Researcher: The target is a DUF2808 domain-containing protein from Cyanobacteriota: MLSKLPIKATLLTLTTATIFSGSALLTPKAAFAGVASIGQQLIDVAIAAGLMNRTPTHEPHIGTLRAGRSHVVNINLRSGVTYNLISVCDEYCTDVDIKLYDENSNLVDSDIRSNDIAIVSVTPRWSGEFYVKVDLVNCSANYCYYGVGVFGQ

The starting binder is a nanobody: QVQLQESGGGLVQAGGSLRLSCAVSGSIFNILILDWYRQAPGKQRELVASLIAGIRTKYADSVKGRFTITRDNAKNTVYLQMNSLKPEDTAVYYCHADTYLGGGDYRREHYWGQGTQVTVSS

Predicted complex (target, then binder):
Amino acid sequence: MLSKLPIKATLLTLTTATIFSGSALLTPKAAFAGVASIGQQLIDVAIAAGLMNRTPTHEPHIGTLRAGRSHVVNINLRSGVTYNLISVCDEYCTDVDIKLYDENSNLVDSDIRSNDIAIVSVTPRWSGEFYVKVDLVNCSANYCYYGVGVFGQ
Amino acid sequence: QVQLQESGGGLVQAGGSLRLSCAVSGSIFNILILDWYRQAPGKQRELVASLIAGIRTKYADSVKGRFTITRDNAKNTVYLQMNSLKPEDTAVYYCHADTYLGGGDYRREHYWGQGTQVTVSS
């Protein structure tokens, strides 16, 4: 009946509160929730994979990619430590790939199977810089969040 | 070795419901993802639903809101509840496990069930 008046009164409520109707937190929270969700997924996968040390040894890398795009992350690894590098992606992504290269660009390990979790491992013979290439293969949104976690054993 | 056995397929009228089961048995692999795939005649096998790390679910757009993947840890069984079935859901449904053996041998393995036929008549 008074839908037009509620529209303005709703907009008054929405002008003060829709942007943040108890949800002043929504836009920045949604971005942070996406990042936090990916971080939790890395830990969940480490647990599901049965890793003994489930605390990342390096700061996790979390970002966004469009379908068919790639990103390279540089990491320093110590000789004699066995590392598992895990990549995951968000609910709009069904396929993420990972390739691990040593500092001379030699392929050390890869996981290019069609799924949401990619895991590679290495026990470096030398301490040095390694390159992790993440390929976001399928993403049904404009962008998908992804993450790379590094777990040393 | 992980072994997967699907059951619960059959003939159902459009609009009906069906629950598929995937019994998981076998040895010491850690399961990263349990999936349901389907393959209709003349089509490529497609992902339908995923249970990731035992807790997160993903669905193909064509089934979102109609299908639900769940897990019964006590029975070591994963289910696909299929509601509001359509003739285009007719396919062989496959259970798939993506596993990881940690602890030094770091081996990733994939296992498939034999498939169960689902036929949705109009």

Where does it sit?

Modeller: Numbering each chain sequentially, without an antibody scheme, it covers the target's helix from Gln41 to Ala49, a strand surface including Asn84, Ile117 and Ile119, and a polar stretch with Asp111, Arg113, Asn115 and Asp116. All three binding loops, CDR1 to CDR3, take part. The structures and binding outcomes are all predictions, with no measurements behind them.

Researcher: Does mutating the binder's Tyr100 to Ser compromise recognition of the target?

Modeller: Yes, predicted recognition suffers. This CDR3 tyrosine rests against target Ala49 and Ile119 and hydrogen-bonds to Asn84. The serine design cannot be placed reliably, but so short a side chain probably leaves that hydrophobic patch uncovered.

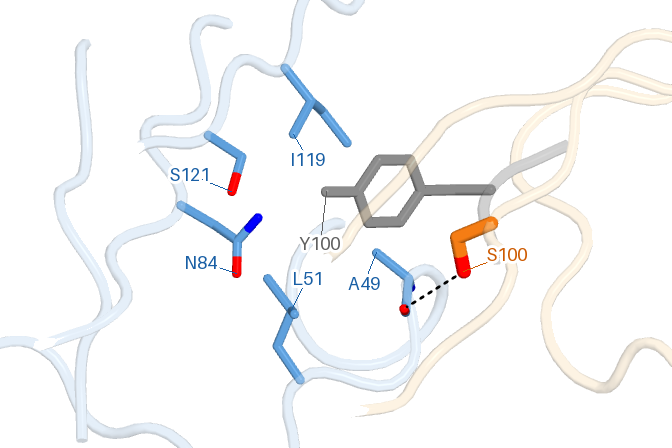
Binder Tyr100 to Ser, with the old side chain gray, the new one orange, and target residues including Ala49, Asn84 and Ile119 blue. Throughout, dashed lines are the polar contacts of just the one model drawn; only those that persist from model to model count as bonds in the text.

Researcher: Does Leu32 to Phe with Tyr100 to Phe give the target a stronger partner than the starting design?

Modeller: No, a weaker one is predicted, with no dependable pose. Leu32 in CDR1 touches target Ala48, Ala49 and Ile119. A ring might crowd that spot, while Phe100 lacks the hydroxyl for bonding to target Asn84. Either mutation could be responsible.

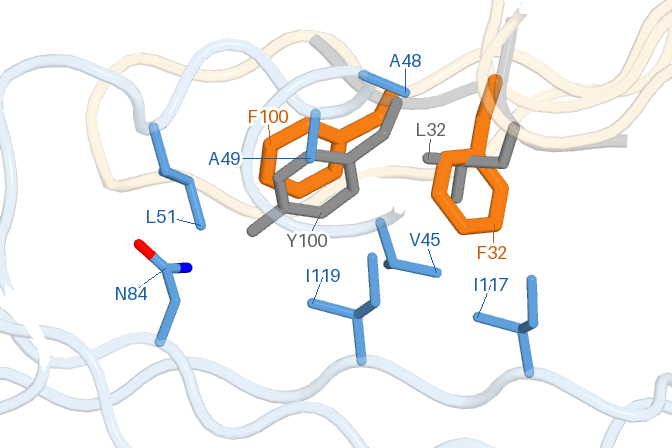
Leu32 to Phe and Tyr100 to Phe beside target Ala48, Ala49, Asn84 and Ile119.

Researcher: Would Lys58 to Asn tighten or loosen the grip?

Modeller: Loosen it, by prediction. Lys58 in CDR2 forms a salt bridge with target Asp116 and hydrogen-bonds to the backbone of Asp90 and Cys93. Asparagine's contacts are uncertain, but it is shorter and has no charge for that bridge.

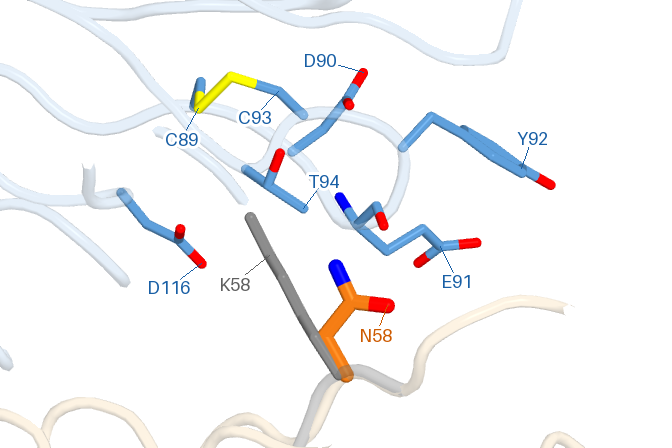
Lys58 to Asn, laid onto the earlier pose near target Asp90, Cys93 and Asp116.

Researcher: Suppose Leu32 to Ile and Asp98 to Glu are both present. Is this a poorer binder?

Modeller: Yes, a poorer one in the prediction, and its placement is unclear. Asp98 in CDR3 hydrogen-bonds to target Asn115, which a longer acid might overshoot. Branching nearer the backbone at binder position 32 could also disturb packing; this design cannot separate the effects.

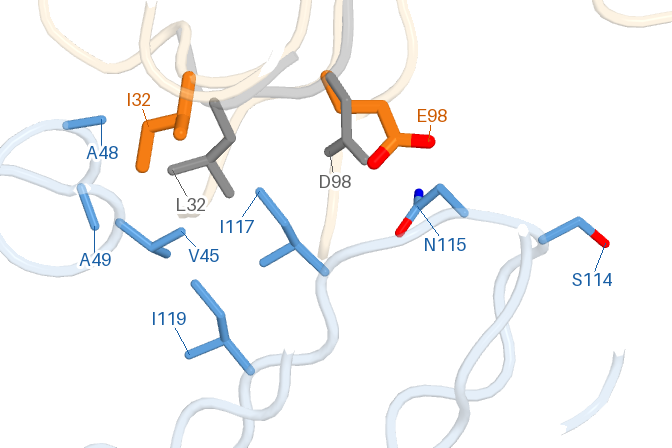
Leu32 to Ile and Asp98 to Glu, overlaid on the earlier pose with target Ala48, Ala49, Asn115 and Ile119.

Researcher: If the binder carries Lys58 to Arg and Asp105 to Gly, does binding get stronger?

Modeller: Yes, predicted binding gets much stronger, making this the best design so far. Arg58 keeps the salt bridge to target Asp116 and the bond to Cys93's backbone, swaps Asp90's backbone for Glu91's, and lies against Thr94. Its broad, positively charged tip plausibly suits this loop's carbonyls. Binder position 105 in CDR3 makes no lasting contact before or after, but removing an acid or adding flexibility could still matter, so neither mutation gets sole credit.

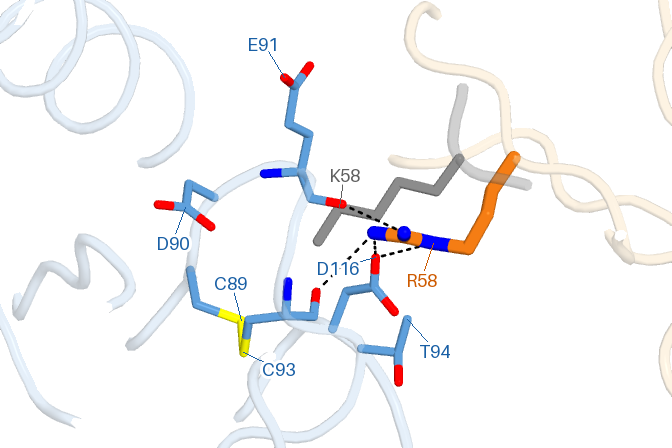
Lys58 to Arg among target Asp90, Glu91, Cys93, Thr94 and Asp116.

Researcher: With both carried forward, does Arg108 to Trp compromise recognition?

Modeller: Yes, severely, as modelled. Arg108 in CDR3 forms a salt bridge with target Asp111 and hydrogen-bonds to Asn115 and Ile117's backbone, despite lying against the similarly charged Arg113. Tryptophan hydrogen-bonds to target Asp111 and touches Arg113, Ile117 and Ile119, but gives up the bridge and the other bonds. Binder Leu32 and Ile33 also lose packing. New hydrogen bonds, from binder Tyr100 to target Ser121 and binder Tyr106 to target Arg54, apparently cannot compensate.

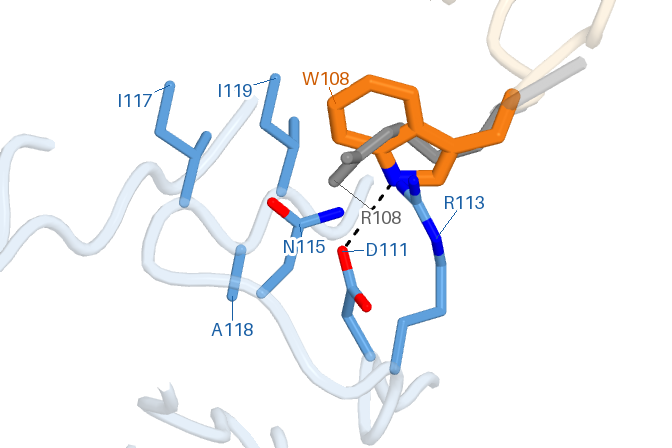
Arg108 to Trp beside target Asp111, Arg113, Asn115, Ile117 and Ile119.

Researcher: Does Leu32 to Ile alone make a stronger partner than the best design so far?

Modeller: No, the computed partner is weaker. Isoleucine still meets target Ala48 and Ala49 but no longer reaches Ile119, suggesting that shape matters here as well as hydrophobicity.

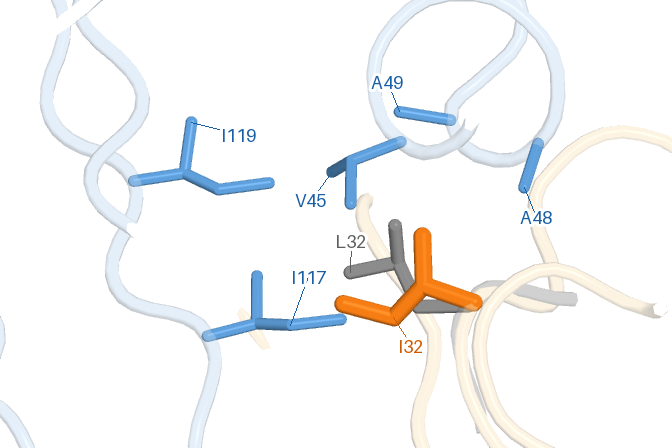
Leu32 to Ile near target Ala48, Ala49 and Ile119.

Researcher: Would Ile33 to Pro with Tyr100 to Phe tighten or loosen the hold?

Modeller: The expected hold is far looser, and no clear pose emerges. Ile33 in CDR1 sits against target Asn115 and Ile117, while binder Tyr100 covers target Ala49, Leu51 and Ile119 and bonds to Asn84. Proline may distort CDR1, and phenylalanine removes the hydroxyl; their shares of the loss are unknown.

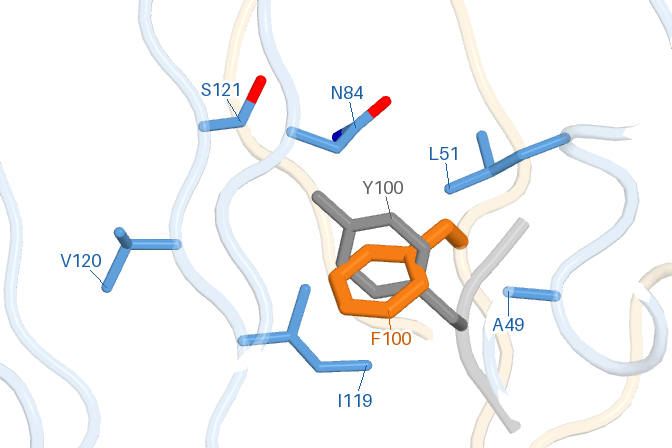
Tyr100 to Phe with target Ala49, Leu51, Asn84 and Ile119.

Researcher: Suppose the mutation is Ala53 to Leu. Does the binder become poorer?

Modeller: Yes, far poorer by prediction. Ala53 in CDR2 nestles against Asp44 and Val45 on the target's helix. There is no trustworthy structure with leucine, but it is probably too bulky for that space.

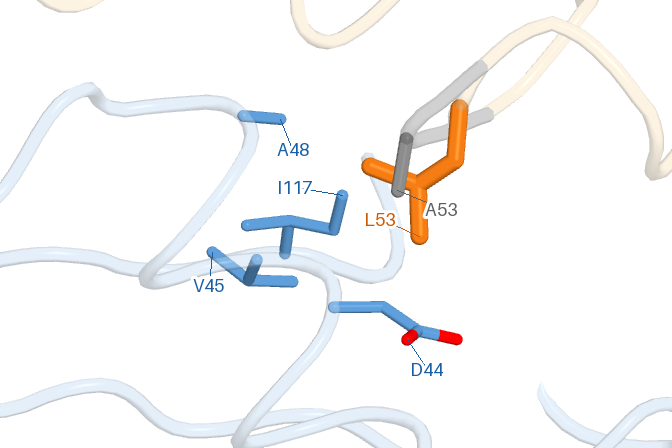
Ala53 to Leu beside target Asp44, Val45, Ala48 and Ile117.

Researcher: With Arg58 to Tyr and Tyr106 to Phe, would binding strengthen?

Modeller: No, it is predicted to weaken sharply, leaving the new contacts unresolved. Tyrosine cannot replace Arg58's salt bridge to target Asp116. Binder Tyr106 in CDR3 lies on target Thr82, Asn84 and Ser121, polar neighbours that may suit phenylalanine less. Both mutations could contribute.

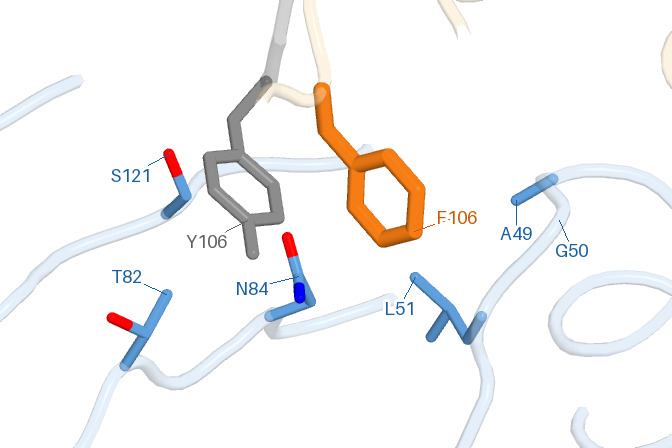
Tyr106 to Phe, superimposed on the earlier pose near target Thr82, Asn84 and Ser121.

Researcher: Does Arg108 to Lys compromise recognition?

Modeller: Yes, computed recognition falls steeply, without a reliable pose. Lysine keeps the positive charge, so charge alone seems insufficient. Arginine's forked tip is probably needed to engage target Asp111, Asn115 and Ile117's backbone together.

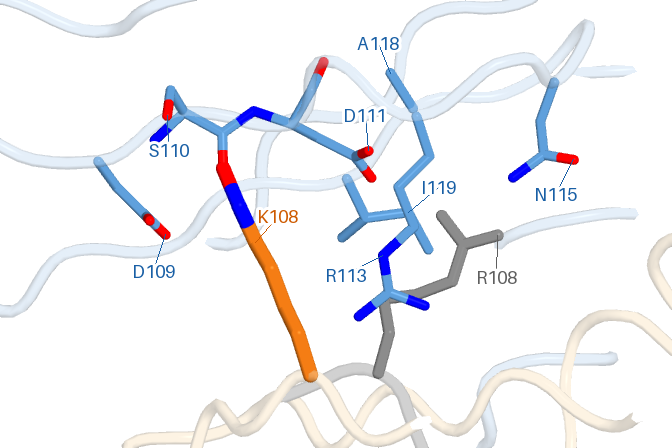
Arg108 to Lys near target Asp111, Arg113 and Asn115.

Researcher: Does Ile33 to Tyr give the target a stronger partner?

Modeller: No, a much weaker one is expected. Isoleucine fits against target Asn115 and Ile117, where a large ring may lack room. That is an inference, since the tyrosine design's position is uncertain.

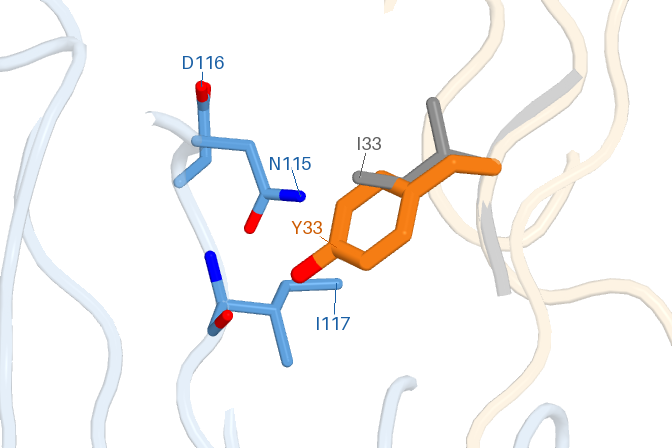
Ile33 to Tyr, laid onto the earlier pose beside target Asn115, Asp116 and Ile117.

Researcher: Would His110 to Asp tighten or loosen the grip?

Modeller: Tighten it, according to the prediction. His110 in CDR3 touches and hydrogen-bonds to target Arg113, whereas aspartate forms a salt bridge with it. The negative charge may also ease repulsion between that target arginine and binder Arg108. This becomes the best design so far, and Asp110 is kept.

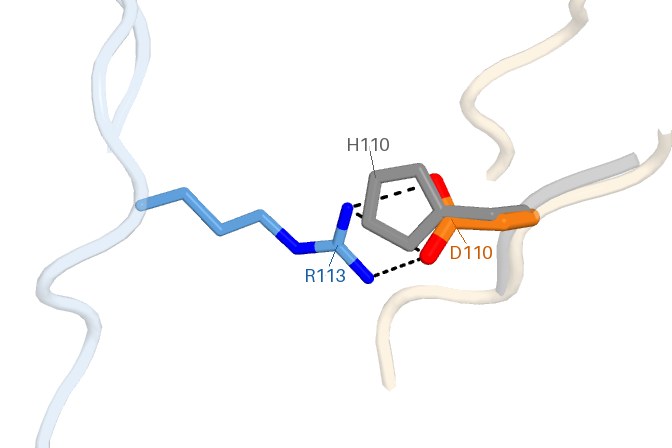
His110 to Asp beside target Arg113.

Researcher: Suppose Arg56 to Pro is added. Is the binder poorer?

Modeller: Yes, much poorer as modelled, with no settled placement. In the best design so far, Arg56 in CDR2 rests on target Gln41, hydrogen-bonds to it and forms a salt bridge with Asp116. Proline's side chain can supply neither polar interaction and may strain the backbone.

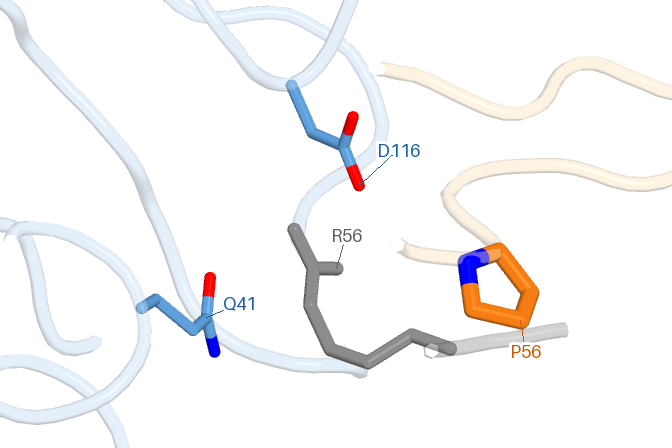
Arg56 to Pro with target Gln41 and Asp116.

Researcher: If the binder carries Arg56 to Tyr, does binding get stronger?

Modeller: No, predicted binding weakens greatly. Tyrosine touches target Gln41 and Asp44 and hydrogen-bonds to Asp44, but loses the Gln41 bond and the Asp116 bridge. Binder Arg58 gains contacts with target Asp90 and Glu91, and binder Tyr106 trades packing against target Asn84 for a bond to Arg54. These shifts seem not to repay the lost charge pairing.

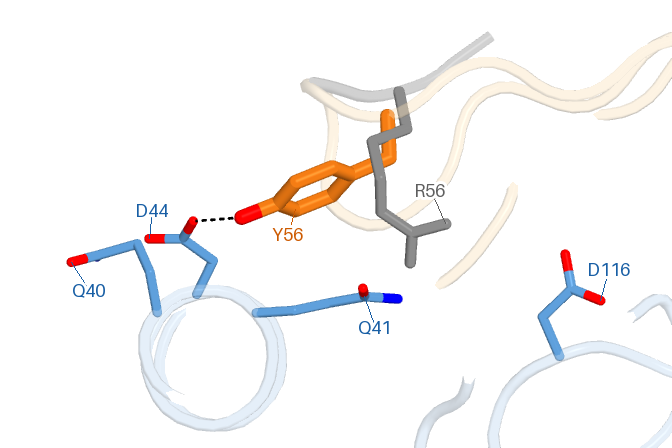
Arg56 to Tyr near target Gln40, Gln41, Asp44 and Asp116.

Researcher: Does Arg108 to His compromise recognition?

Modeller: Yes, the predicted loss is large. Histidine hydrogen-bonds to target Asp111, Arg113 and Ile119's backbone, but the Asp111 salt bridge and the bonds to Asn115 and Ile117 disappear. Binder Asp98 also loses its bond to target Asn115. As with tryptophan and lysine, arginine's combination of charge, reach and hydrogen bonding appears hard to replace.

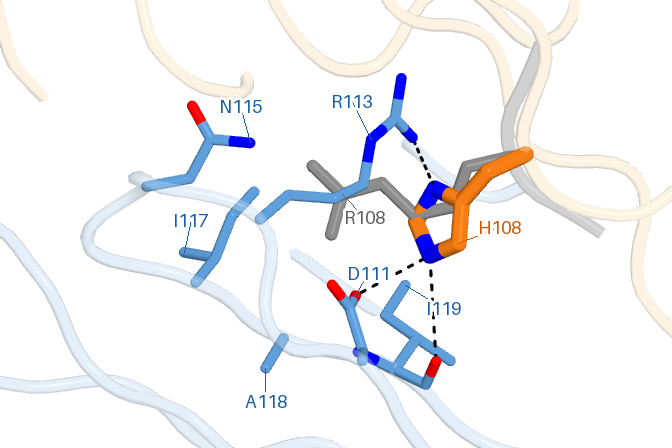
Arg108 to His among target Asp111, Arg113, Asn115, Ile117 and Ile119.

Researcher: Does Arg58 to Trp with Asp98 to Thr make a stronger partner than the best design so far?

Modeller: No, a far weaker one is computed, and its pose is doubtful. Arg58 pairs with target Asp116, while binder Asp98 now pairs with target Arg113 as well as bonding to Asn115. Neutral replacements cannot keep these salt bridges, though which mutation costs more is unknown.

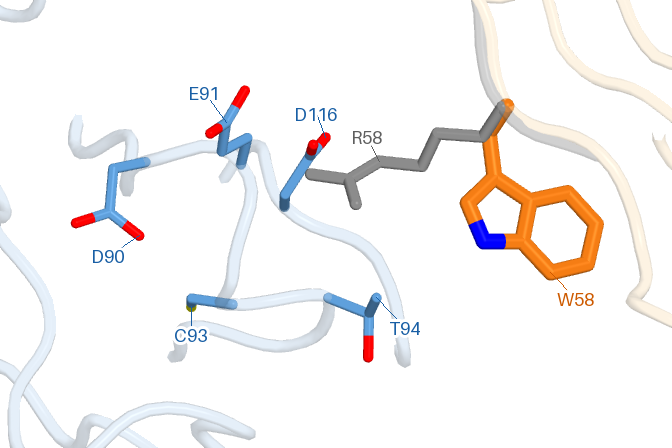
Arg58 to Trp, overlaid on the earlier pose near target Glu91, Cys93, Thr94 and Asp116.

Researcher: Which design is best overall?

Modeller: The one with Lys58 to Arg, Asp105 to Gly and His110 to Asp. It is predicted to bind far better than the start, with a confidently modelled interface. Its sequence is: QVQLQESGGGLVQAGGSLRLSCAVSGSIFNILILDWYRQAPGKQRELVASLIAGIRTRYADSVKGRFTITRDNAKNTVYLQMNSLKPEDTAVYYCHADTYLGGGGYRREDYWGQGTQVTVSS

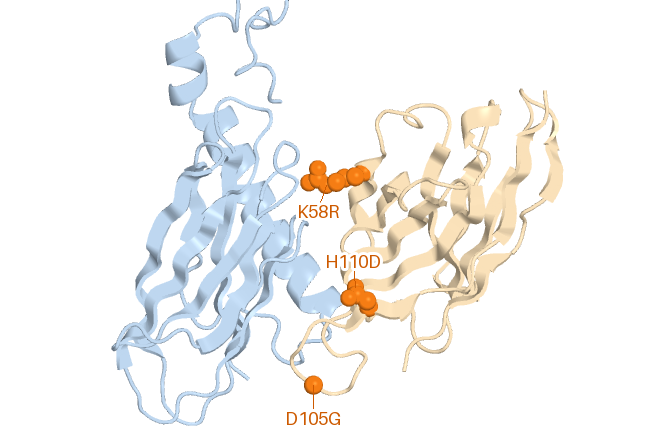
The whole final complex, target pale blue and binder pale orange, with side chains that differ from the start as orange spheres.

Researcher: What does this target want from a binder?

Modeller: The predictions favor matched charges around a closely fitted hydrophobic patch. They favor binder arginines at 56 and 58 facing target Asp116, although Arg58's gain is seen only together with Gly105. They also favor arginine at binder position 108 for target Asp111 and Asn115, and aspartate at 110 for target Arg113. Binder Asp98 joins that network, but is never mutated alone.

For packing, they favor keeping the binder's Leu32, Ile33, small Ala53 and aromatic Tyr100 against the target's helix and the surface around Ile117 and Ile119. Binder Ile52, Ile55, Leu101 and Tyr106 also make contact, but no design isolates their importance. The predictions argue against adding bulk at binder positions 33 or 53, changing the branching at 32, shrinking 100 or replacing the interface arginines, even with lysine at 108.